Target, a phasin protein from Insolitispirillum peregrinum: MSDIDLQDLSKAELIALIQRNIPFFRPTHLLEVRINTLERKATAAFDAYVCASKRSRDAAQPLQQAWAAFRSEGSPAALETATKKQLEWDTAHTEANKHYAQYTRLENAAHQLRTKLLTL

Starting design, a 64-residue minibinder: SSKIEIAKELISIMLKMQNRVMKKIMKAAEDDESPDDLEEILEIVWERNSDYAESALELLKEED

The two are predicted to dock like this:
Amino acid sequence: MSDIDLQDLSKAELIALIQRNIPFFRPTHLLEVRINTLERKATAAFDAYVCASKRSRDAAQPLQQAWAAFRSEGSPAALETATKKQLEWDTAHTEANKHYAQYTRLENAAHQLRTKLLTL
Amino acid sequence: SSKIEIAKELISIMLKMQNRVMKKIMKAAEDDESPDDLEEILEIVWERNSDYAESALELLKEED
């Protein structure tokens, strides 16, 4: 909420400004703002989980193929490729788990505040 | 008149307090932290801003 230049407002405009703002002082409104922020962050975390989970699943077959090639050839180049593919899978898998944990934590926090909102 | 200027000052305080509280609530949610006395803080803000608003309204309506 930005500062408003009050110098140019009429008496009627000042009264209307006060009355328009009173509802925003309520604790229920302030809790709703916090809940909405948490839910927005939870949605972002879930979307990130979906993306990382997809990358992990998409990396599975190339990873299998790279290790098969290394077992067949035994070359340093095949080992390097398999190692890079393993890192790609591990990274996506770890990121997916991290994002899902964050999603769960944020949803639980929002739920706890929604329960409190019912007591006001 | 001086009543209008006092009312403007009360309105300014009211709006600044609301903005500060909103920023704190949003920052706490972004940091995944909750102030220990959030409920008490919200009630104090409600009472004080309501007092500022009512005082300003009375001053503005006393004219004439």
């Amino acid at each position: 909420m930005s500062d408003i230049d009050l110098q140019d407002l009429s008496k009627a405009e000042l009264i209307a400004l006060i009355q328009r703002n009173i509802p925003f002082f309520r604790p229920t409104h302030l809790l709703e703002v916090r809940i909405n922020t948490l839910e927005r962050k939870a949605t972002a975390a879930f979307d990130a989980y979906v993306c990382a989970s997809k990358r992990s699943r998409d990396a599975a077959q190339p990873l299998q193929q790279a290790w098969a090639a290394f077992r067949s050839e035994g070359s340093p180049a095949a080992l390097e490729t398999a190692t890079k593919k393993q890192l790609e899978w591990d990274t996506a898998h770890t990121e997916a788990n991290k994002h899902y944990a964050q999603y769960t934590r944020l949803e639980n926090a929002a739920h706890q505040l929604r329960t409190k909102l019912l007591t006001l | 008149s001086s009543k209008i200027e006092i009312a403007k000052e009360l309105i300014s305080i009211m709006l600044k307090m609301q903005n500060r509280v909103m920023k704190k609530i949003m920052k706490a949610a972004e940091d995944d932290e909750s102030p220990d006395d959030l409920e008490e803080i919200l009630e104090i803000v409600w009472e004080r801003n309501s007092d500022y608003a009512e005082s300003a309204l009375e001053l503005l309506k006393e004219e004439d």

The binder laid two helices against a helical surface of the target. At one end of the site were the target's hydrophobic Leu6, Leu14, Ile15 and Ile18, and in the middle were its Phe24, Phe25 and Leu30. At the other end, the target's Arg34, Lys41, Arg105 and Lys116 faced the acidic region around the binder's connecting loop. All structures and binding effects described here came from computation, and none was measured. Each design carried two substitutions and was compared with the baseline, meaning the best design up to that point.

Asn19 to Tyr in the first helix, with Ala53 to Leu in the second, ranked worse than the starting design. Asn19 had rested against target Met1, and Ala53 against target Ile22. Both replacements were bulkier, so crowding was possible, but the design could not be placed reliably on the target.

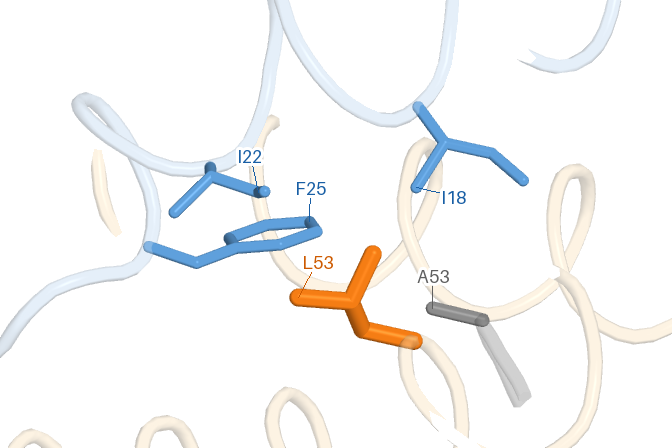
Ala53 to Leu near target Ile18, Ile22 and Phe25, with the old side chain in gray, the new one in orange and target residues in blue. Here and below, any dashes link polar atoms that lie close in one sampled model; the description keeps to bonds found in a majority of the models.

Predicted binding was reduced by Val21 to Leu and Ala56 to Gly. Val21, in the first helix, had packed against target Leu30, while Ala56, in the second, only grazed target Ile18. No dependable pose emerged. Leucine may have fitted less well, or the flexible glycine may have loosened its helix.

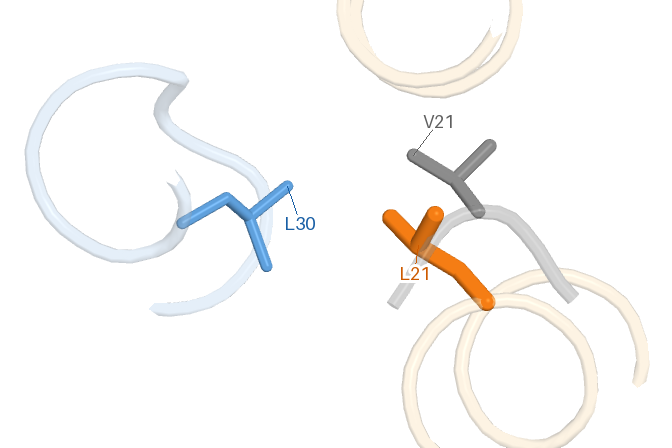
Val21 to Leu beside target Leu30.

Met14 to Tyr with Glu43 to Trp, one in each helix, ranked worse. Met14 had lain against target Phe25, and Glu43 had brushed target Pro27. Rigid rings adapt to a surface less easily than these flexible chains, although the binding mode was too uncertain to show a clash.

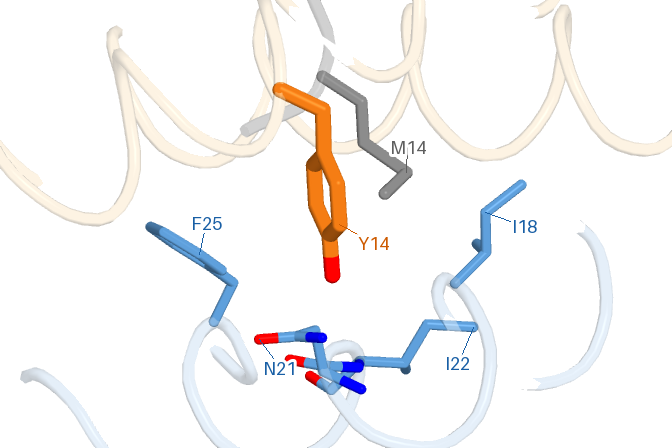
Met14 to Tyr near target Ile18, Asn21, Ile22 and Phe25.

Two first-helix substitutions, Asn19 to Glu and Ala29 to Val, were expected to reduce affinity. Ala29 had sat against target Arg34 and Thr37, with its backbone hydrogen-bonded to target Lys41. A branched side chain might have disturbed that close approach, but the pose was unreliable and the new charge at position 19 could also have mattered.

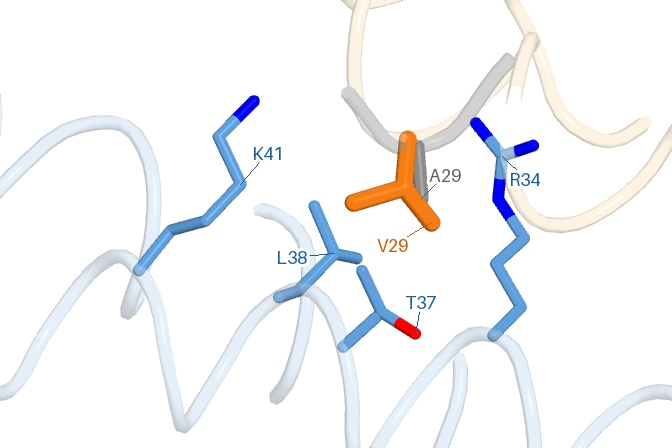
Ala29 to Val, laid onto the earlier design's pose, with target Arg34, Thr37, Leu38 and Lys41.

In the second helix, Glu39 to Asn and Ala56 to Asp reduced predicted binding. Glu39 had formed a salt bridge with target Lys116, which neutral asparagine could not reproduce. Aspartate also put a charge where alanine had bordered the hydrophobic target Ile18. Either was a plausible cost, and no trustworthy complex was available to separate them.

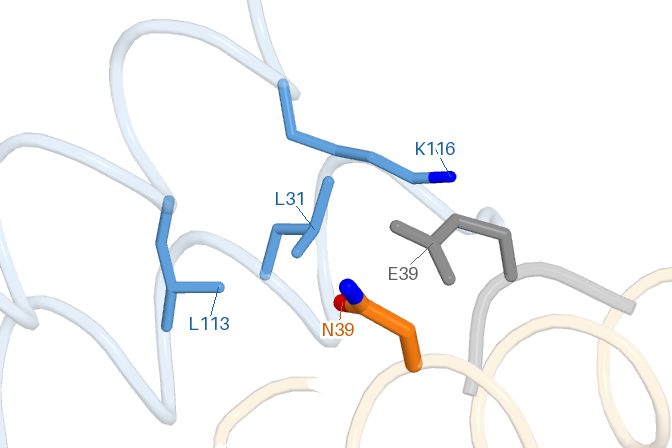
Glu39 to Asn near target Leu31, Leu113 and Lys116.

The design with Leu15 to Lys and Ala28 to Trp ranked worse, so the starting sequence remained the baseline. Both first-helix residues had been peripheral, Leu15 skimming target Met1, Leu17 and Asn21, and Ala28 skimming target Arg34. These light contacts did not explain the result, and the new pose was uncertain.

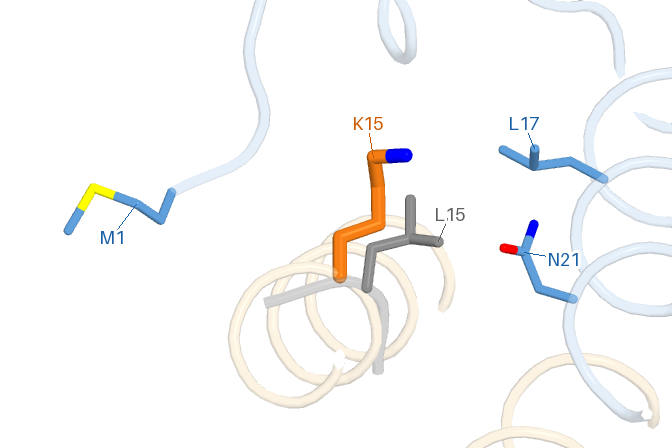
Leu15 to Lys near target Met1, Leu17 and Asn21.

Glu30 to Asp with Asn49 to Ala ranked better and became the baseline. At the end of the first helix, Glu30 had reached target Lys41 through a backbone hydrogen bond, whereas the shorter Asp30 formed a salt bridge with it. In the second helix, Ala49 kept the contact with target Phe25, offering the ring a small nonpolar surface in place of an amide. Binder Met17 also gained a contact with that ring, while Gln18 moved its hydrogen bond from the backbone of target Phe24 to target Asn21. Either substitution could have supplied the benefit.

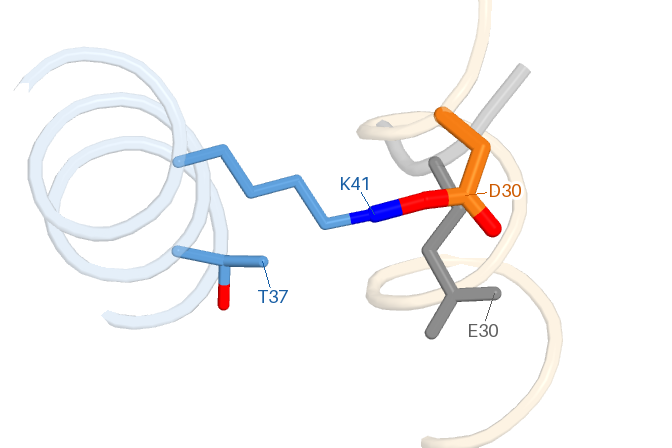
Glu30 to Asp beside target Thr37 and Lys41.

Predicted binding was greatly reduced by Glu43 to Arg and Val45 to Gly, both in the second helix. Val45 had packed against target Phe25, so glycine removed a hydrophobic contact and probably weakened the helix. Arginine reversed a charge at the edge of the site, near target Pro27. The resulting arrangement could not be modelled with confidence.

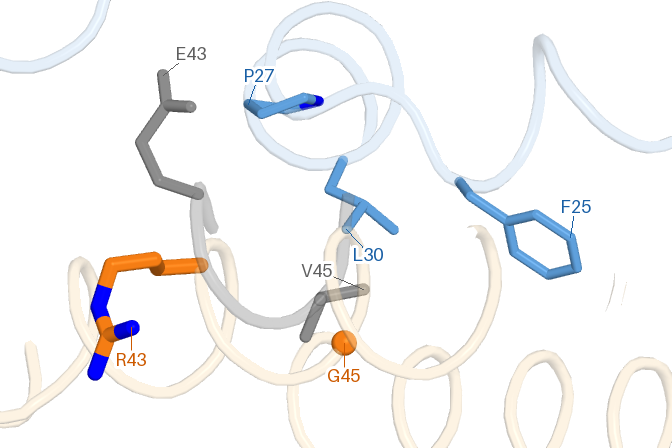
Val45 to Gly and Glu43 to Arg near target Phe25, Pro27 and Leu30.

Ser34 to Asp and Ser50 to Glu were expected to enhance affinity, and both were carried forward. Ser34, in the loop, had lightly touched target Arg34 and Leu113, yet Asp34 had no consistent partner. In the second helix, Glu50 reached target Phe25, where serine had made no stable contact. The backbone of binder Pro35 also gained a hydrogen bond to target Arg34. The aspartate may have helped by shaping the loop or by complementing the positive charge nearby.

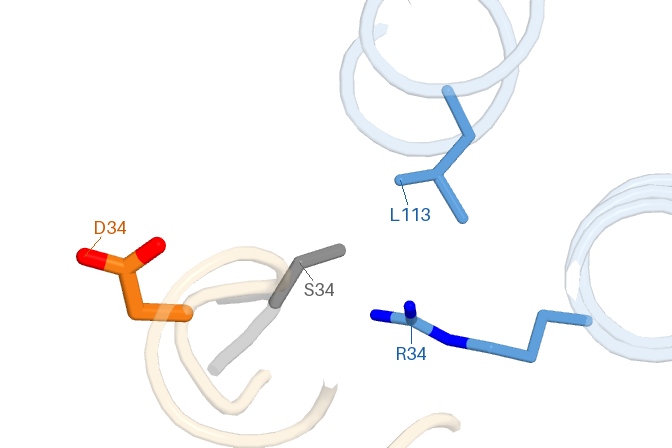
Ser34 to Asp near target Arg34 and Leu113.

Ile25 to Gln with Trp46 to Ala ranked far worse. Ile25, in the first helix, had packed against target Arg34 and Thr37, while the polar glutamine lay against target Val33 instead. Trp46, in the second helix, had touched target Phe24, Phe25, His29 and Leu30 and hydrogen-bonded to the Phe24 backbone. Alanine retained only Phe25. The salt bridge from binder Asp32 to target Arg105 also disappeared, so the losses could not be pinned on one position.

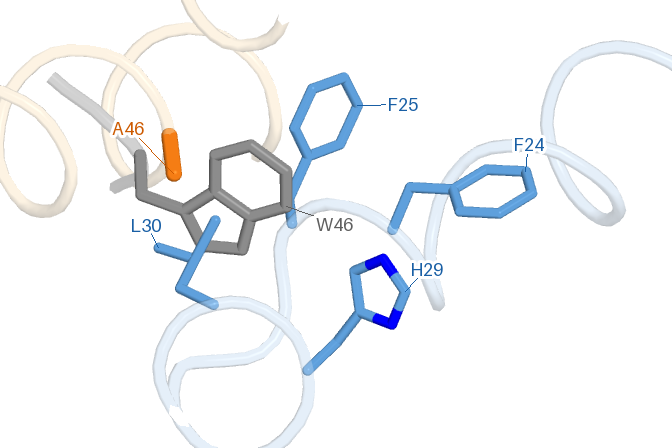
Trp46 to Ala with target Phe24, Phe25, His29 and Leu30.

A large reduction in predicted binding followed Ile25 to Pro and Met26 to Phe. Proline lacks the backbone hydrogen that a helix needs, and it may have distorted the first helix where it met target Arg34 and Thr37. Met26 had made only glancing contact with target Thr37 and Lys41. Neither new residue could be located reliably at the interface.

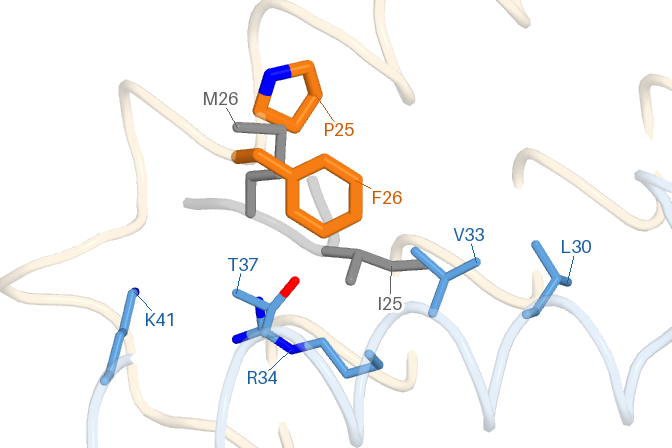
Met26 to Phe and Ile25 to Pro near target Leu30, Val33, Arg34, Thr37 and Lys41.

Ala29 to Val, this time paired with Glu39 to Ala, ranked far worse. Valine added target Thr37 and Leu38 to alanine's contact with Lys41, but binder Ile25 lost its hold on Thr37. Ala39 gave up the salt bridge to target Lys116 and found no other partner. The extra packing at position 29 evidently did not rescue the design.

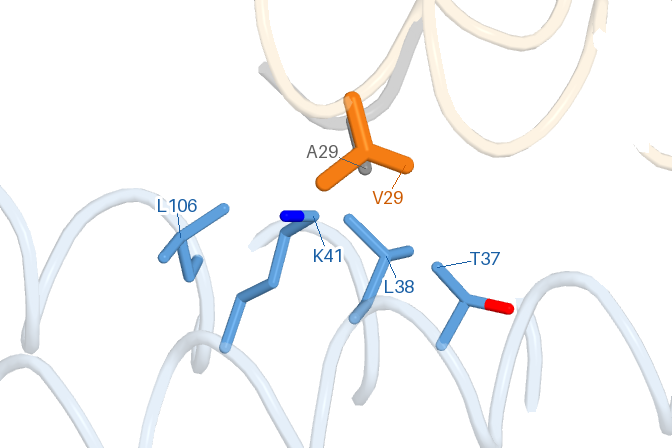
Ala29 to Val among target Thr37, Leu38, Lys41 and Leu106.

Predicted binding was essentially unchanged by Met22 to Leu and Asp64 to Thr, and neither was kept. In the first helix, leucine only brushed target Val33, against which methionine had packed. At the C-terminus, threonine just reached target Lys11, where aspartate had lacked a lasting contact. Both changes at the interface were minor, consistent with the outcome.

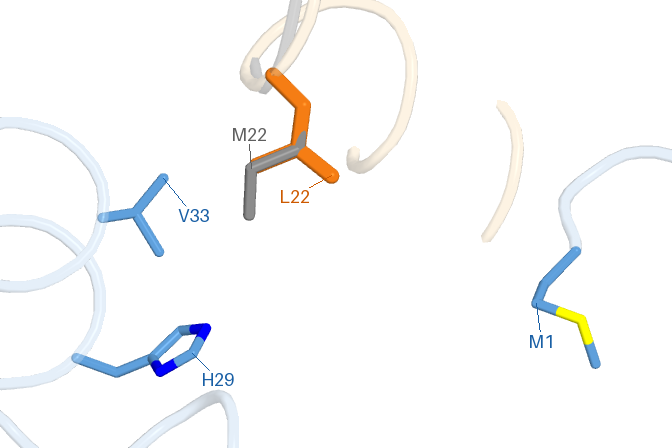
Met22 to Leu near target Met1, His29 and Val33.

The second-helix pair Glu39 to Leu and Glu50 to Tyr was expected to reduce affinity sharply. Leucine exchanged the salt bridge to target Lys116 for faint contacts with target Leu30, Leu31 and Arg34. Tyrosine touched target Phe25, as glutamate already had. Two negative charges were lost for little new packing, probably a poor trade against this partly basic site.

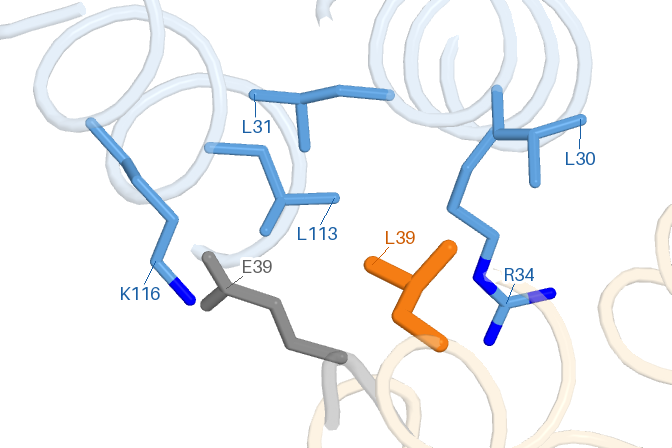
Glu39 to Leu near target Leu30, Leu31, Arg34, Leu113 and Lys116.

Lys8 to Tyr and Ile25 to Val, both in the first helix, ranked far worse. Lys8 had lain along target Leu6, Gln7 and Leu14, a fit that a rigid ring might not have matched. Valine was one carbon short of the isoleucine that had met target Arg34 and Thr37. With no credible pose, both explanations remained tentative.

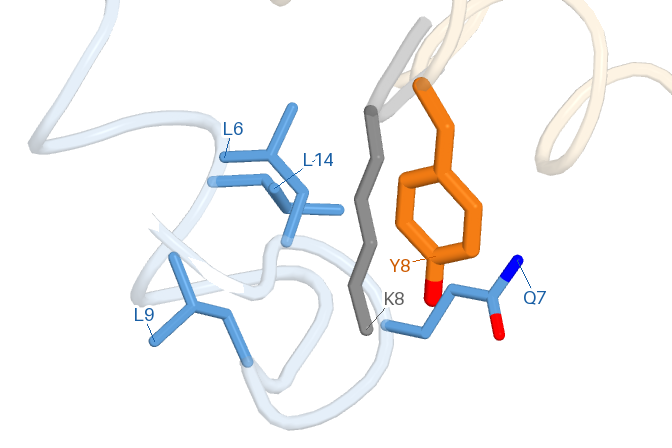
Lys8 to Tyr near target Leu6, Gln7, Leu9 and Leu14.

With Gln18 to His and Ala49 to Met, predicted binding was much reduced. Gln18, in the first helix, had hydrogen-bonded to target Asn21, and histidine offered a different reach and geometry. Methionine may have overfilled the space beside target Phe25 that alanine had occupied. The placement of the binder was too doubtful to confirm either idea.

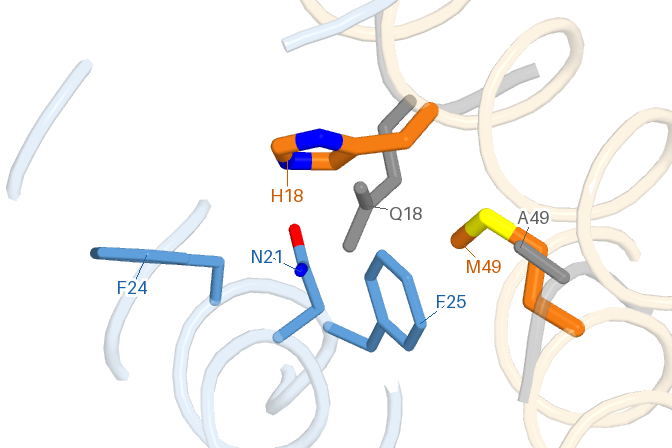
Gln18 to His and Ala49 to Met near target Asn21, Phe24 and Phe25.

Met22 to Ile with Trp46 to Ala improved predicted binding and gave a new baseline. Ala46 again kept only target Phe25 from tryptophan's broad set of contacts. Here, however, Ile22 lay against target Phe24, whereas methionine had met Val33, and binder Gln18 and Val21 also gained contacts with Phe24. Removing the large ring may have let the first helix settle against that residue. The same alanine had appeared in a far worse design alongside Gln25, suggesting that its effect depended on the first helix, or that the glutamine had caused that loss.

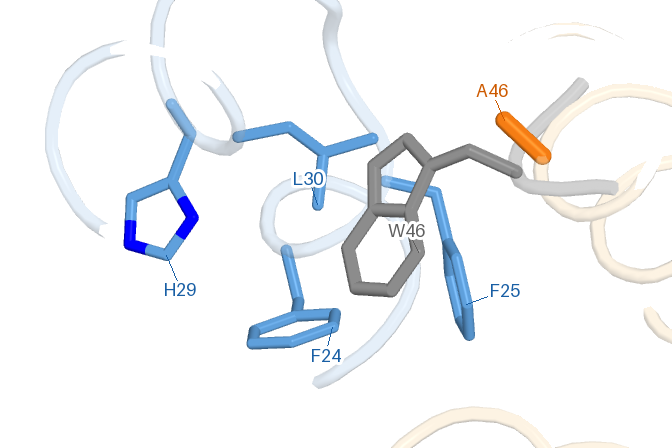
Trp46 to Ala with target Phe24, Phe25, His29 and Leu30.

Ala29 to Gly and Glu39 to Gln ranked worse. Glycine kept the backbone hydrogen bond that Ala29 now made to target Arg105, but lost the packing against target Lys41. Glutamine touched target Leu31 and hydrogen-bonded to target Arg34 in place of the salt bridge to Lys116. As in the other designs without Glu39, the missing charge was a plausible cost.

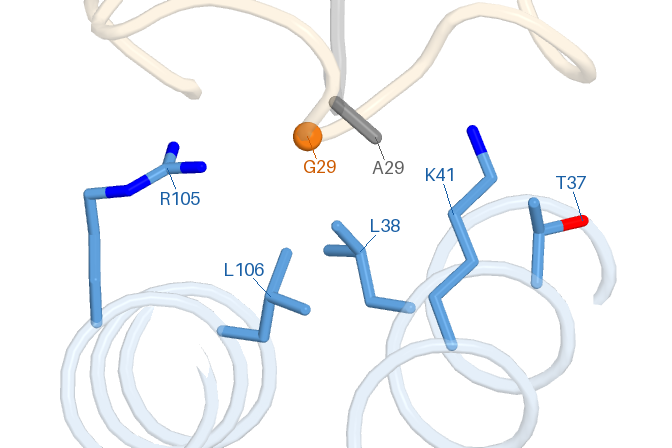
Ala29 to Gly near target Thr37, Leu38, Lys41, Arg105 and Leu106.

Leu60 to Ala with Glu63 to Val was expected to reduce affinity. Leu60, late in the second helix, had packed against target Lys11, Leu14 and Ile15, and alanine only skimmed Lys11 and Ile15. In the tail, Val63 made a backbone hydrogen bond to target Lys11, which Glu63 had scarcely reached. That apparently did not make up for the lost hydrophobic cover.

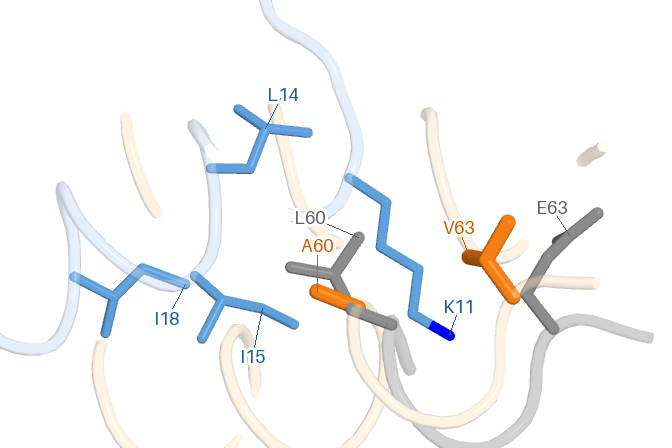
Leu60 to Ala and Glu63 to Val near target Lys11, Leu14, Ile15 and Ile18.

The best design overall combined Met22 to Ile, Glu30 to Asp, Ser34 to Asp, Trp46 to Ala, Asn49 to Ala and Ser50 to Glu. It ranked far better than the start, and its interface was predicted with confidence.

Its sequence: SSKIEIAKELISIMLKMQNRVIKKIMKAADDDEDPDDLEEILEIVAERAEDYAESALELLKEED

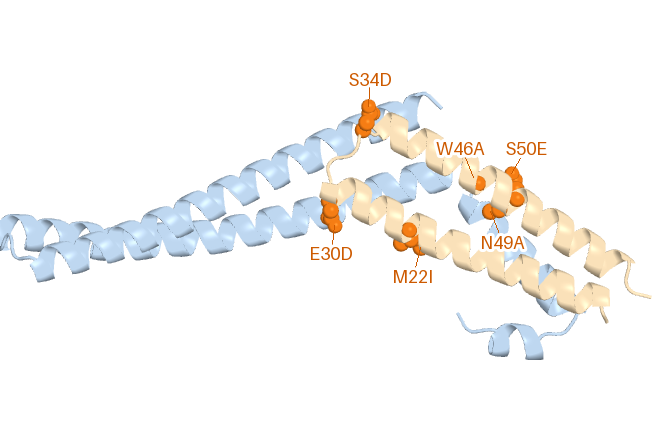
The whole final complex, with the target in pale blue, the binder in pale orange and the side chains that differ from the start as orange spheres.

Across these paired substitutions, the predictions favored long side chains over the target's Leu6, Leu14, Ile15 and Ile18, supplied by binder Lys8, Ile11, Leu57 and Leu60. In the middle, they favored flexible Met14 and Met17 with small Ala46 and Ala49 around target Phe25, and binder Gln18, Val21 and Ile22 against target Phe24. The small residue at 46 was favored only in the company of Ile22 and Ile25.

At the basic end, the preferred arrangement was binder Ile25 against target Val33, Arg34 and Thr37, with alanine at 29. Acidic Asp30, Asp32 and Glu39 paired with target Lys41, Arg105 and Lys116, respectively. The predictions disfavored designs that replaced Ile25, neutralized Glu39, shortened Leu60, put glycine or proline into the helices, or introduced aromatic rings at the interface.